# Fitting a nanobody to a C2 NT-type domain

The surface this nanobody covers is a patch of β-strands and adjoining loops, mixing hydrophobic side chains, charged groups and exposed backbone. It belongs to a C2 NT-type domain-containing protein from commelinid plants.

Target sequence: MFKATRWRSGKNRNKAVFKLQFQVTQVPQQEWETMMVVLVPVEAGRATVRSERVPVIDGMCQWANPIYETVKLIYDAKAGKINGKVYQVTVWASGSTKAGVLGEVNVNLAEYAEVFKPSTVVLPLKGNAGALLHVTIQRMQADGEGREANEMEIPLKNHDGKH

Starting nanobody: EVQLVESGGGLVQAGGSLGLSCSASGLIFGEYSMGWYRQAPGKQREFVARILTDGSAYYADTVKGRFTISRDNAKNTVYLQMNSLKPEDTAVYYCSSLSFGGESYWGQGTLVTVSS

Structure prediction before any mutation:
Amino acid sequence: MFKATRWRSGKNRNKAVFKLQFQVTQVPQQEWETMMVVLVPVEAGRATVRSERVPVIDGMCQWANPIYETVKLIYDAKAGKINGKVYQVTVWASGSTKAGVLGEVNVNLAEYAEVFKPSTVVLPLKGNAGALLHVTIQRMQADGEGREANEMEIPLKNHDGKH
Amino acid sequence: EVQLVESGGGLVQAGGSLGLSCSASGLIFGEYSMGWYRQAPGKQREFVARILTDGSAYYADTVKGRFTISRDNAKNTVYLQMNSLKPEDTAVYYCSSLSFGGESYWGQGTLVTVSS
């Protein structure tokens, strides 16, 4: 029986996976029909994730599918803190007569490095009066982090996936 | 078709200053975030600065306090003012835009050389 890899040679232990869930509320009365969330690490030249498009219902959008973002958290000993991992979060809106950016905010995932329970923040969308982005953020625990879950340590040559 | 054209690169001594500009065409400029990236020979392209549609600016740690990004929506132009230049700032500087839907557009780049 293949046990979960007790040893994960080559894995980057600085990697953190964040579960993100989005909602927009207080959408202004306009001809908006659907919305999509786009995530861009501020340091990247392109989006890493685009959500599905969801309808606007009663001034609200709810994205049922969570987004998982993997970041490398680097401790800066000189600054005594983890380096920032800032994401530009853009809400793109489409309607019958127009499309464009409803608004943007930034979220620093490094601030949630020790947040293993869901935490919701409510952020005004810049560029739109009144609309609010709700972001639920949770760092996922890595398998085997800080404990061995009854997995055998076998001198395994199992570096290749069984596909 | 989107075109981004950088200008203003050149040779400058350490401690000096240089201003870059990037002219954009083929897009509704005020609806896009704009960015500057750089690539030194043999190195990966790295982030320098980004300016959002509302004028909010973000910088790489290595350039904070020395570089300033700005935009002029009437001229469809983004700028990068670089002060207190160091030899480590030597690179090809690229202008970038983020399209509707998340696609990136890139310029051809302008070379900045900082001599010690």

Every structure and every effect on binding here is computed, so treat each as a plausible estimate and not a measurement. Residues are numbered sequentially along each chain, not by an antibody scheme. Each trial alters the best design so far, called the parent, and is compared with it.

## 1. Ser56→Glu

Would Ser56→Glu hurt how this binder sticks to the target?

Yes, it is predicted to hurt. Ser56, in the binder's CDR2, has no steady contact with the target, yet with glutamate there the binder cannot be placed with confidence. No lost serine contact explains this. The parent keeps Ser56.

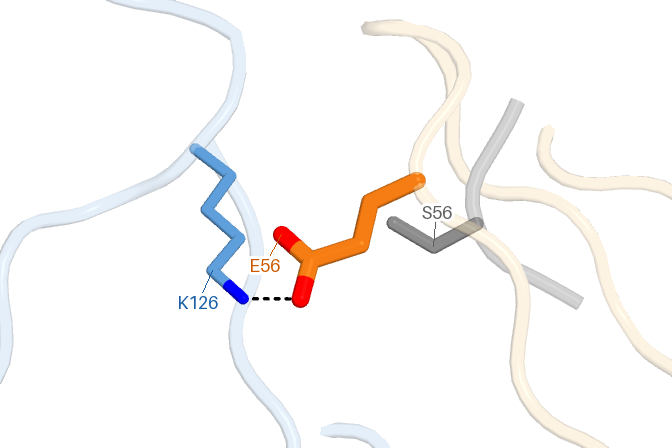
Ser56→Glu is shown with target Lys126, with the old side chain in gray, the new one in orange and the target in blue. Each close-up shows one of several predicted models, with close polar atoms joined by dashes; some don't hold up in repeat predictions, and the text doesn't count them.

## 2. Ser33→Val

If the binder carried Ser33→Val, would its binding get stronger?

No, it is expected to weaken instead. Ser33 in CDR1 only grazes target Gln88, and the valine variant has no reliable binding position. A branched, nonpolar group may sit less easily than a small hydroxyl beside that polar amide. Serine stays.

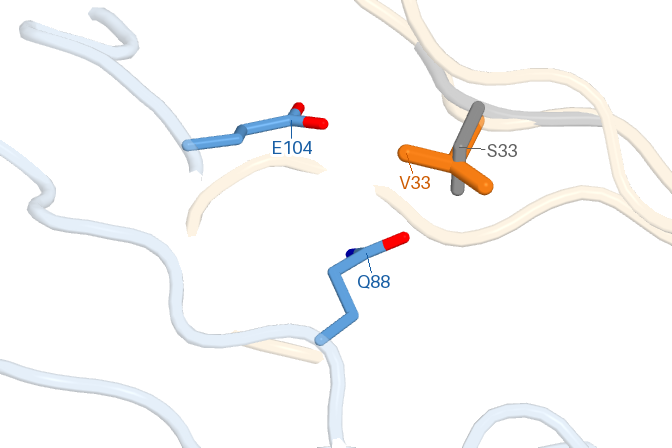
Ser33→Val is overlaid on the parent's pose, with target Gln88 and Glu104.

## 3. Ala57→Thr + Tyr58→Phe + Phe100→Leu + Gly101→Leu

If I introduce Ala57→Thr + Tyr58→Phe + Phe100→Leu + Gly101→Leu, does binding go down?

No, predicted binding goes up sharply. In CDR2, position 57 makes no steady contact before or after. Phe58 gives up tyrosine's hydrogen bond to target Asn106, but stays against target Val42 and adds Val86, nonpolar partners that suit a plain ring.

In CDR3, Phe100 lies against target Trp92, Ala99 and Gly100, whereas Leu100 meets target Val101 and hydrogen-bonds through its backbone to target Thr90. Leu101 keeps glycine's backbone bond to target Arg50 and supplies a side chain to cover Trp92.

Elsewhere, binder Tyr37 gains a hydrogen bond to the backbone of target Glu43, and binder Asp54 forms a salt bridge with target Lys126. Binder Phe47 and Leu52 lose touch with target Val42 and Gln88, respectively. No single substitution can take the credit, and all four pass into the new parent.

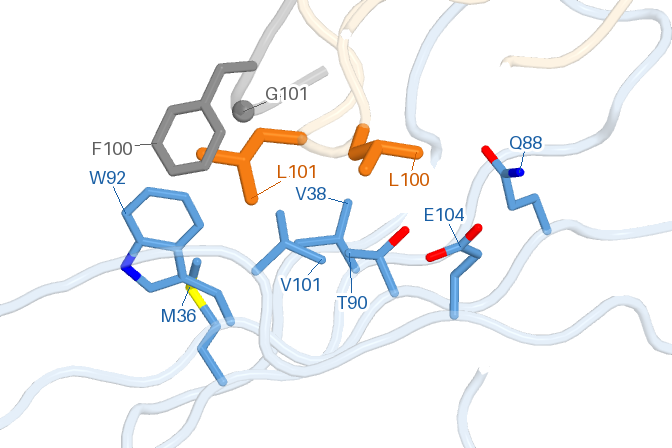
Phe100→Leu + Gly101→Leu is shown with the old binder overlaid on the new pose, among target residues including Thr90, Trp92 and Val101.

## 4. Glu103→Asp

Could you tell me whether Glu103→Asp improves affinity for the target?

No, predicted affinity drops. Glu103 in CDR3 only brushes target Arg50, while the shorter aspartate forms a salt bridge with it. The contacts do not explain the decline, a reminder that a new charge pair need not be a net gain. Glutamate is retained.

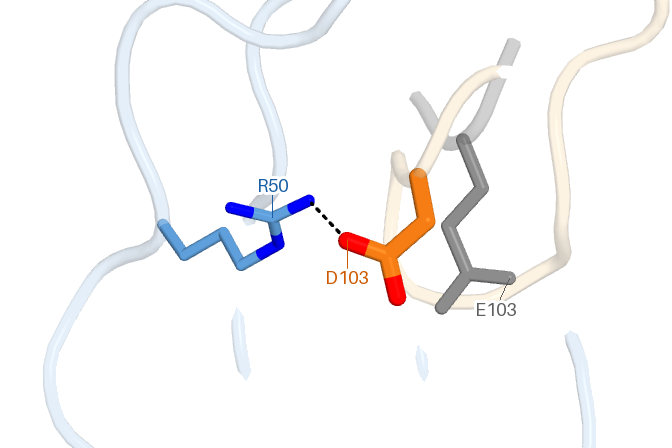
Glu103→Asp is shown beside target Arg50.

## 5. Gly102→Ser

Would you estimate that Gly102→Ser improves, impairs or maintains binding?

It is predicted to impair binding greatly. Gly102 in CDR3 makes a backbone-to-backbone hydrogen bond with target Ala47, and the serine variant finds no convincing fit. Such a close approach may leave no room for a side chain, or may need a backbone shape that glycine adopts most easily. The parent stands.

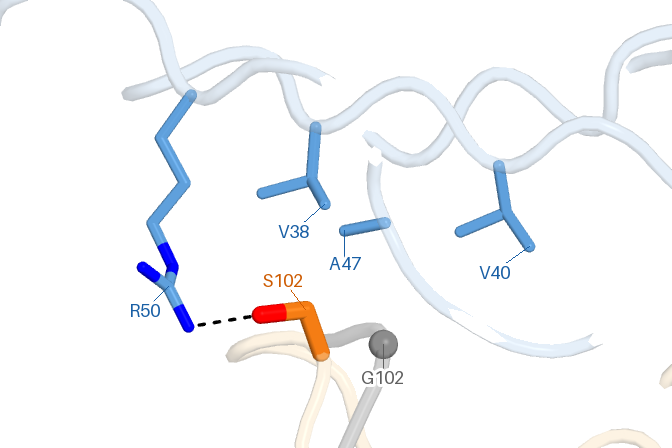
Gly102→Ser is shown with target Val38, Val40, Ala47 and Arg50.

## 6. Leu98→Phe

Is the Leu98→Phe variant going to bind the target worse?

Yes, it is predicted to bind far worse. Leu98 in CDR3 rests against target Val40 and Gly45, but with phenylalanine the binder's placement becomes uncertain. The rigid ring is probably too bulky so near the target's loop. The substitution is dropped.

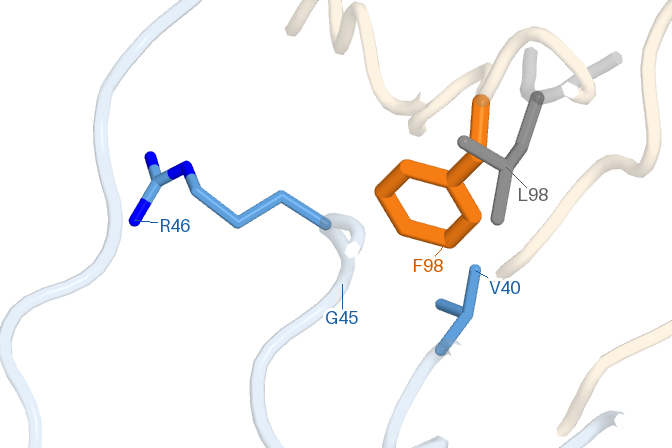
Leu98→Phe is shown with target Val40, Gly45 and Arg46.

## 7. Leu98→Thr

Would Leu98→Thr hurt how this binder sticks to the target?

No, it is actually predicted to help a great deal. Threonine gives up leucine's contact with target Val40, but remains against target Gly45 and hydrogen-bonds to its backbone. Binder Tyr37 loses its own bond to that glycine. Exposed backbone offers polar partners, which a short hydroxyl-bearing side chain plausibly serves better than a hydrocarbon. This variant becomes the parent.

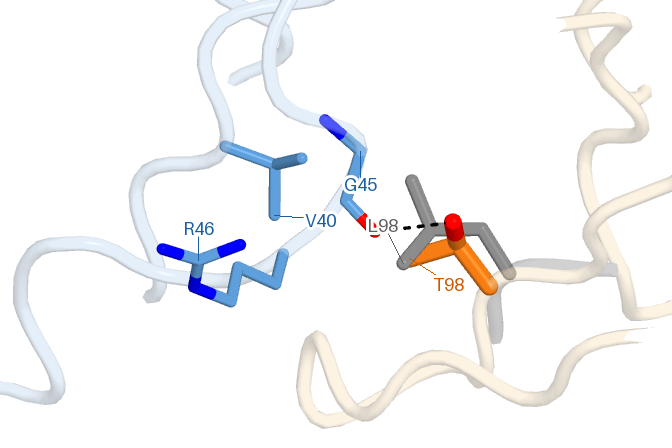
Leu98→Thr is shown with target Val40, Gly45 and Arg46.

## 8. Thr98→Gln

If the binder carried Thr98→Gln, would its binding get stronger?

No, it is expected to weaken greatly. Glutamine still touches target Gly45 but lacks the hydrogen bond, and binder Tyr37 loses its bond to the backbone of target Ala44. Gains elsewhere do not compensate: binder Leu100 and Ser104 hydrogen-bond to target Thr90 and Gly45, respectively, and binder Leu101 reaches target Val38. Polarity alone seems insufficient, perhaps because glutamine is too long to aim its amide at the loop. Threonine stays.

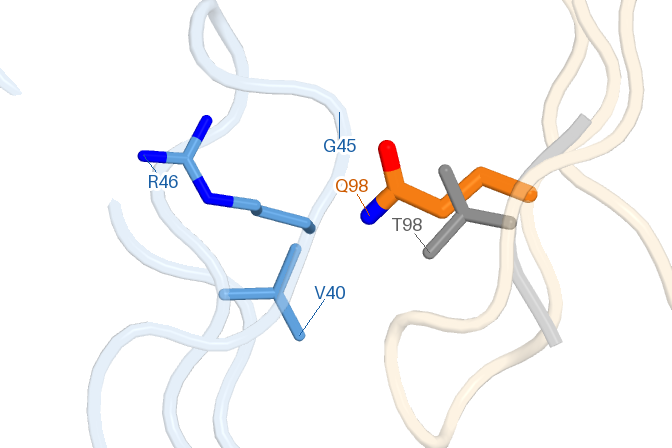
Thr98→Gln is shown with target Val40, Gly45 and Arg46.

## 9. Phe58→Glu

If I introduce Phe58→Glu, does binding go down?

Yes, predicted binding drops steeply. The binder's Phe58 covers target Val42 and Val86, and with glutamate no dependable complex emerges. Two valines offer a carboxylate nothing in exchange for the water it would shed, which is a likely cause. The parent is unchanged.

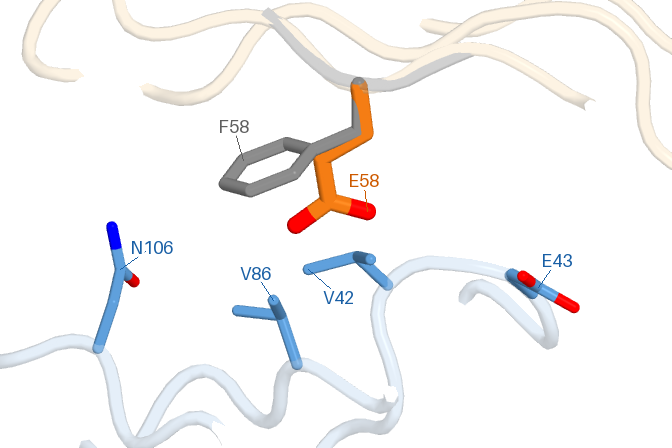
Phe58→Glu is overlaid on the parent's pose, with target Val42, Glu43, Val86 and Asn106.

## 10. Phe58→Val

Could you tell me whether Phe58→Val improves affinity?

No, computed affinity falls a long way. Valine reaches target Val86 but not Val42, which binder Phe47 now touches. Binder Tyr37 trades its hydrogen bonds to the backbone of target Glu43 and Ala44 for the backbone of Val42, where binder Arg50 loses its own bond. Binder Ser33 gains a bond to target Gln88.

Hydrophobic character is apparently not enough: the ring's breadth may be needed to span both valines and keep the neighboring bonds aligned. Phe58 is kept.

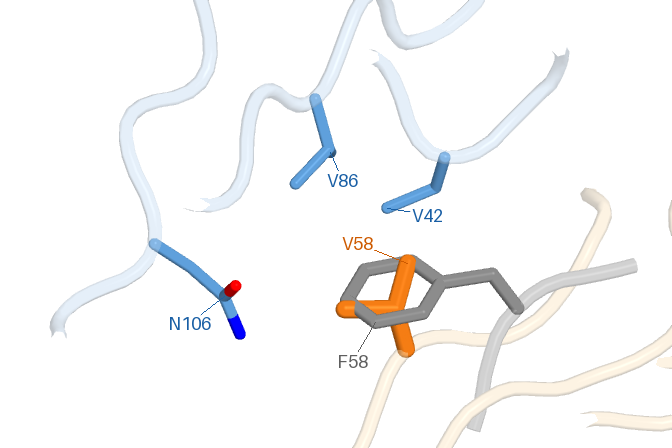
Phe58→Val is shown with target Val42, Val86 and Asn106.

## 11. Leu100→Thr

Would you estimate that Leu100→Thr improves, impairs or maintains binding?

It is predicted to improve binding. In the current parent, Leu100 lies against target Trp92 and Val101, and threonine keeps the same partners, so the contacts do not explain the gain. The position may be partly exposed to water, which would favor a more polar side chain. Thr100 is carried forward.

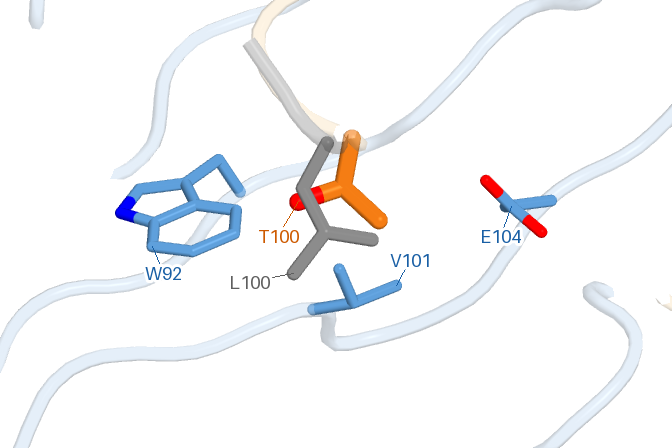
Leu100→Thr is shown with target Trp92, Val101 and Glu104.

## 12. Arg50→Thr + Phe58→Trp + Thr100→Ala + Gly102→Tyr

Is the Arg50→Thr + Phe58→Trp + Thr100→Ala + Gly102→Tyr variant going to bind worse?

Yes, it is expected to bind far worse. In the parent's CDR2, Arg50 leans on target Val42 and hydrogen-bonds to its backbone. The other substitutions alter the binder residues facing target Val42 and Val86, Trp92 and Val101, and Ala47. The variant has no trustworthy placement. Losing Gly102 is a reasonable suspect after trial 5, but the four effects cannot be separated. None is kept.

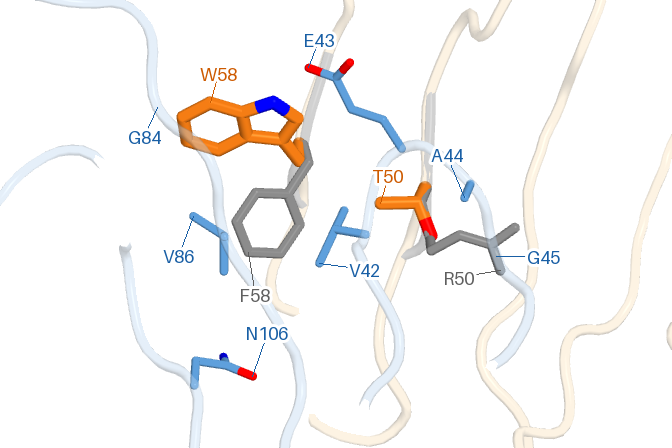
Phe58→Trp + Arg50→Thr is overlaid on the parent's pose, with target residues including Val42, Ala44, Val86 and Asn106.

## 13. Arg50→Tyr + Thr100→Ser + Leu101→Val + Ser104→Arg

Would Arg50→Tyr + Thr100→Ser + Leu101→Val + Ser104→Arg hurt how this binder sticks?

Yes, it is predicted to hurt badly. The binder loses the arginine that holds target Val42, and its side chains at 100 and 101, both against target Trp92, shrink. Binder Ser104 only skims target Gly45 and Arg46, so arginine there could bring like charges together. The variant's geometry is too uncertain to confirm any of these causes, and the parent remains.

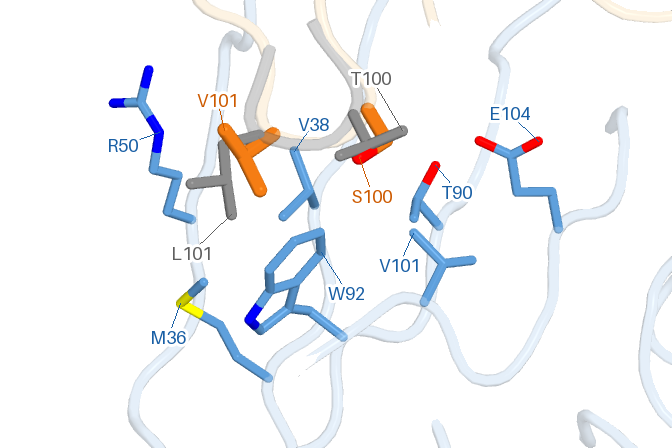
Thr100→Ser + Leu101→Val is overlaid on the parent's pose, with target residues including Val38, Arg50, Trp92 and Val101.

## 14. Arg50→Tyr

If the binder carried Arg50→Tyr alone, would its binding get stronger?

No, it is predicted to weaken severely. Replacing the arginine that bonds to the backbone of target Val42 is enough to leave the binder without a well-defined fit. A stiff phenol probably cannot reproduce arginine's flexible reach and hydrogen-bond donors. This does not show that the other substitutions in trial 13 are harmless. Arginine stays.

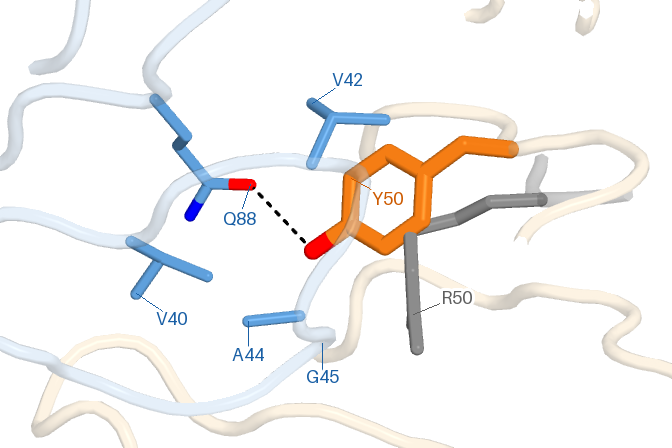
Binder Arg50→Tyr is shown with target Val40, Val42, Ala44, Gly45 and Gln88.

## 15. Thr100→Arg

If I introduce Thr100→Arg, does binding go down?

No, predicted binding holds about steady. Arginine keeps the contact with target Val101, leaves target Trp92 and forms a salt bridge with target Glu104. The gain and loss may roughly cancel, and tolerance of so long a side chain fits a partly exposed position. With no clear advantage, the parent keeps Thr100.

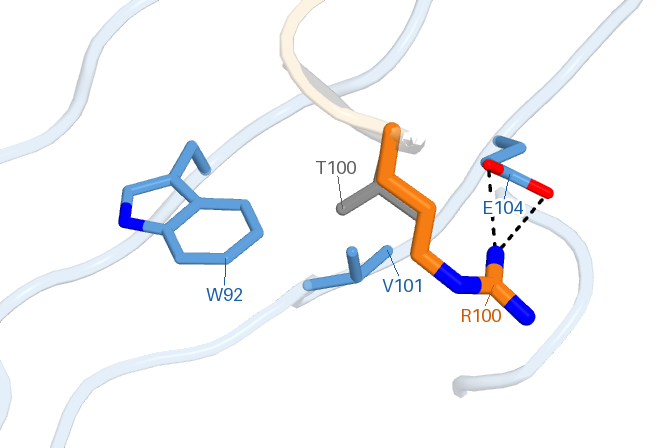
Thr100→Arg is shown with target Trp92, Val101 and Glu104.

## 16. Thr98→Tyr + Leu101→Ile + Glu103→Trp + Ser104→Asp

Could you tell me whether Thr98→Tyr + Leu101→Ile + Glu103→Trp + Ser104→Asp improves affinity?

No, predicted affinity drops heavily. In the parent, Thr98 bonds to target Gly45 and Leu101 engages target Arg50 and Trp92, while Glu103 and Ser104 make only glancing contact. The rebuilt CDR3 yields no credible arrangement on the target. A ring at 98 recalls trial 6, although no substitution is isolated here. All four are discarded.

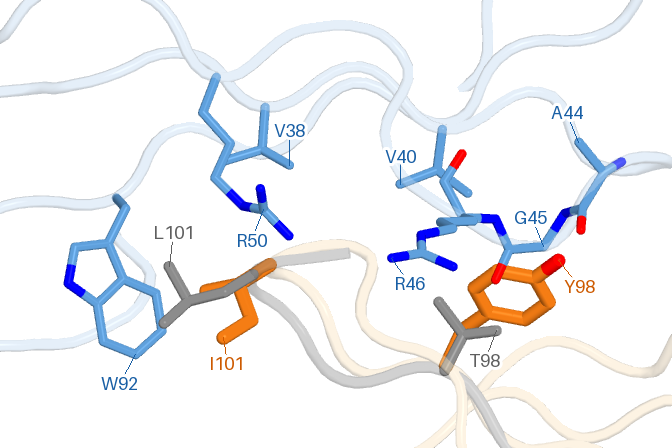
Thr98→Tyr + Leu101→Ile is overlaid on the parent's pose, with target residues including Val40, Gly45, Arg50 and Trp92.

## 17. Arg50→Ser

Would you estimate that Arg50→Ser in the binder improves, impairs or maintains binding?

It is expected to impair binding greatly. Serine is probably too short to replace arginine's bond to the backbone of target Val42, and the binding position is left in doubt. Since both a small polar residue and a large aromatic one fare poorly, arginine's combination of length and donors seems to matter. The parent stands.

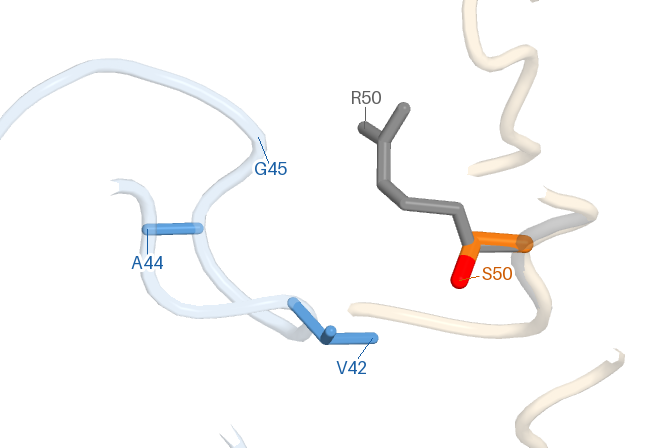
Binder Arg50→Ser is overlaid on the parent's pose, with target Val42, Ala44 and Gly45.

## 18. Gly102→Ser

With Thr98 and Thr100 now in the parent, is the Gly102→Ser variant going to bind worse?

Yes, it is predicted to bind far worse. Binder Gly102 still pairs its backbone with that of target Ala47, and serine again leaves the complex unresolved. The nearby threonines apparently do nothing to relax the need for glycine, which is retained.

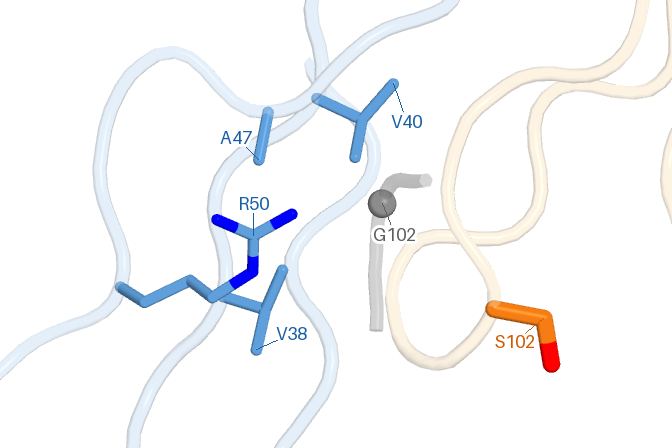
Gly102→Ser is overlaid on the parent's pose, with target Val38, Val40, Ala47 and Arg50.

## What this target wants from a binder

The best design comes from trial 11 and carries Ala57→Thr + Tyr58→Phe + Leu98→Thr + Phe100→Thr + Gly101→Leu. It is predicted to bind far better than the starting nanobody, with a confidently modelled interface.

Final sequence: EVQLVESGGGLVQAGGSLGLSCSASGLIFGEYSMGWYRQAPGKQREFVARILTDGSTFYADTVKGRFTISRDNAKNTVYLQMNSLKPEDTAVYYCSSTSTLGESYWGQGTLVTVSS

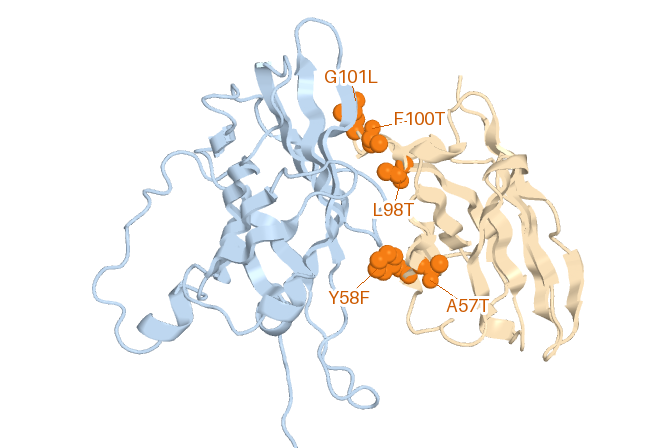
The whole final complex is shown with the target in pale blue, the binder in pale orange and the side chains that differ from the start as orange spheres.

The predictions favor a binder that grips the backbone of the target's loop from Val42 to Ala47. Binder Arg50 bonds to Val42, framework Tyr37 to Glu43 and Ala44, Thr98 to Gly45, and Gly102 to Ala47. The preferred residues are a long hydrogen-bond donor at 50, a short hydroxyl-bearing side chain at 98 and glycine at 102.

Around that loop, they favor a phenyl ring at binder position 58 across target Val42 and Val86. Position 100 is more permissive, with threonine ahead of leucine and arginine about level with threonine. Binder Leu101 covers target Trp92 and binder Asp54 pairs with target Lys126, although their individual contributions, like that of Tyr37, are untested.

The changes to avoid in the binder, according to these predictions, are replacing Arg50 or Gly102, putting a long or aromatic side chain at 98, and making 58 small or acidic. Valine at 33, glutamate at 56 and aspartate at 103 are also disfavored, the last despite its added salt bridge.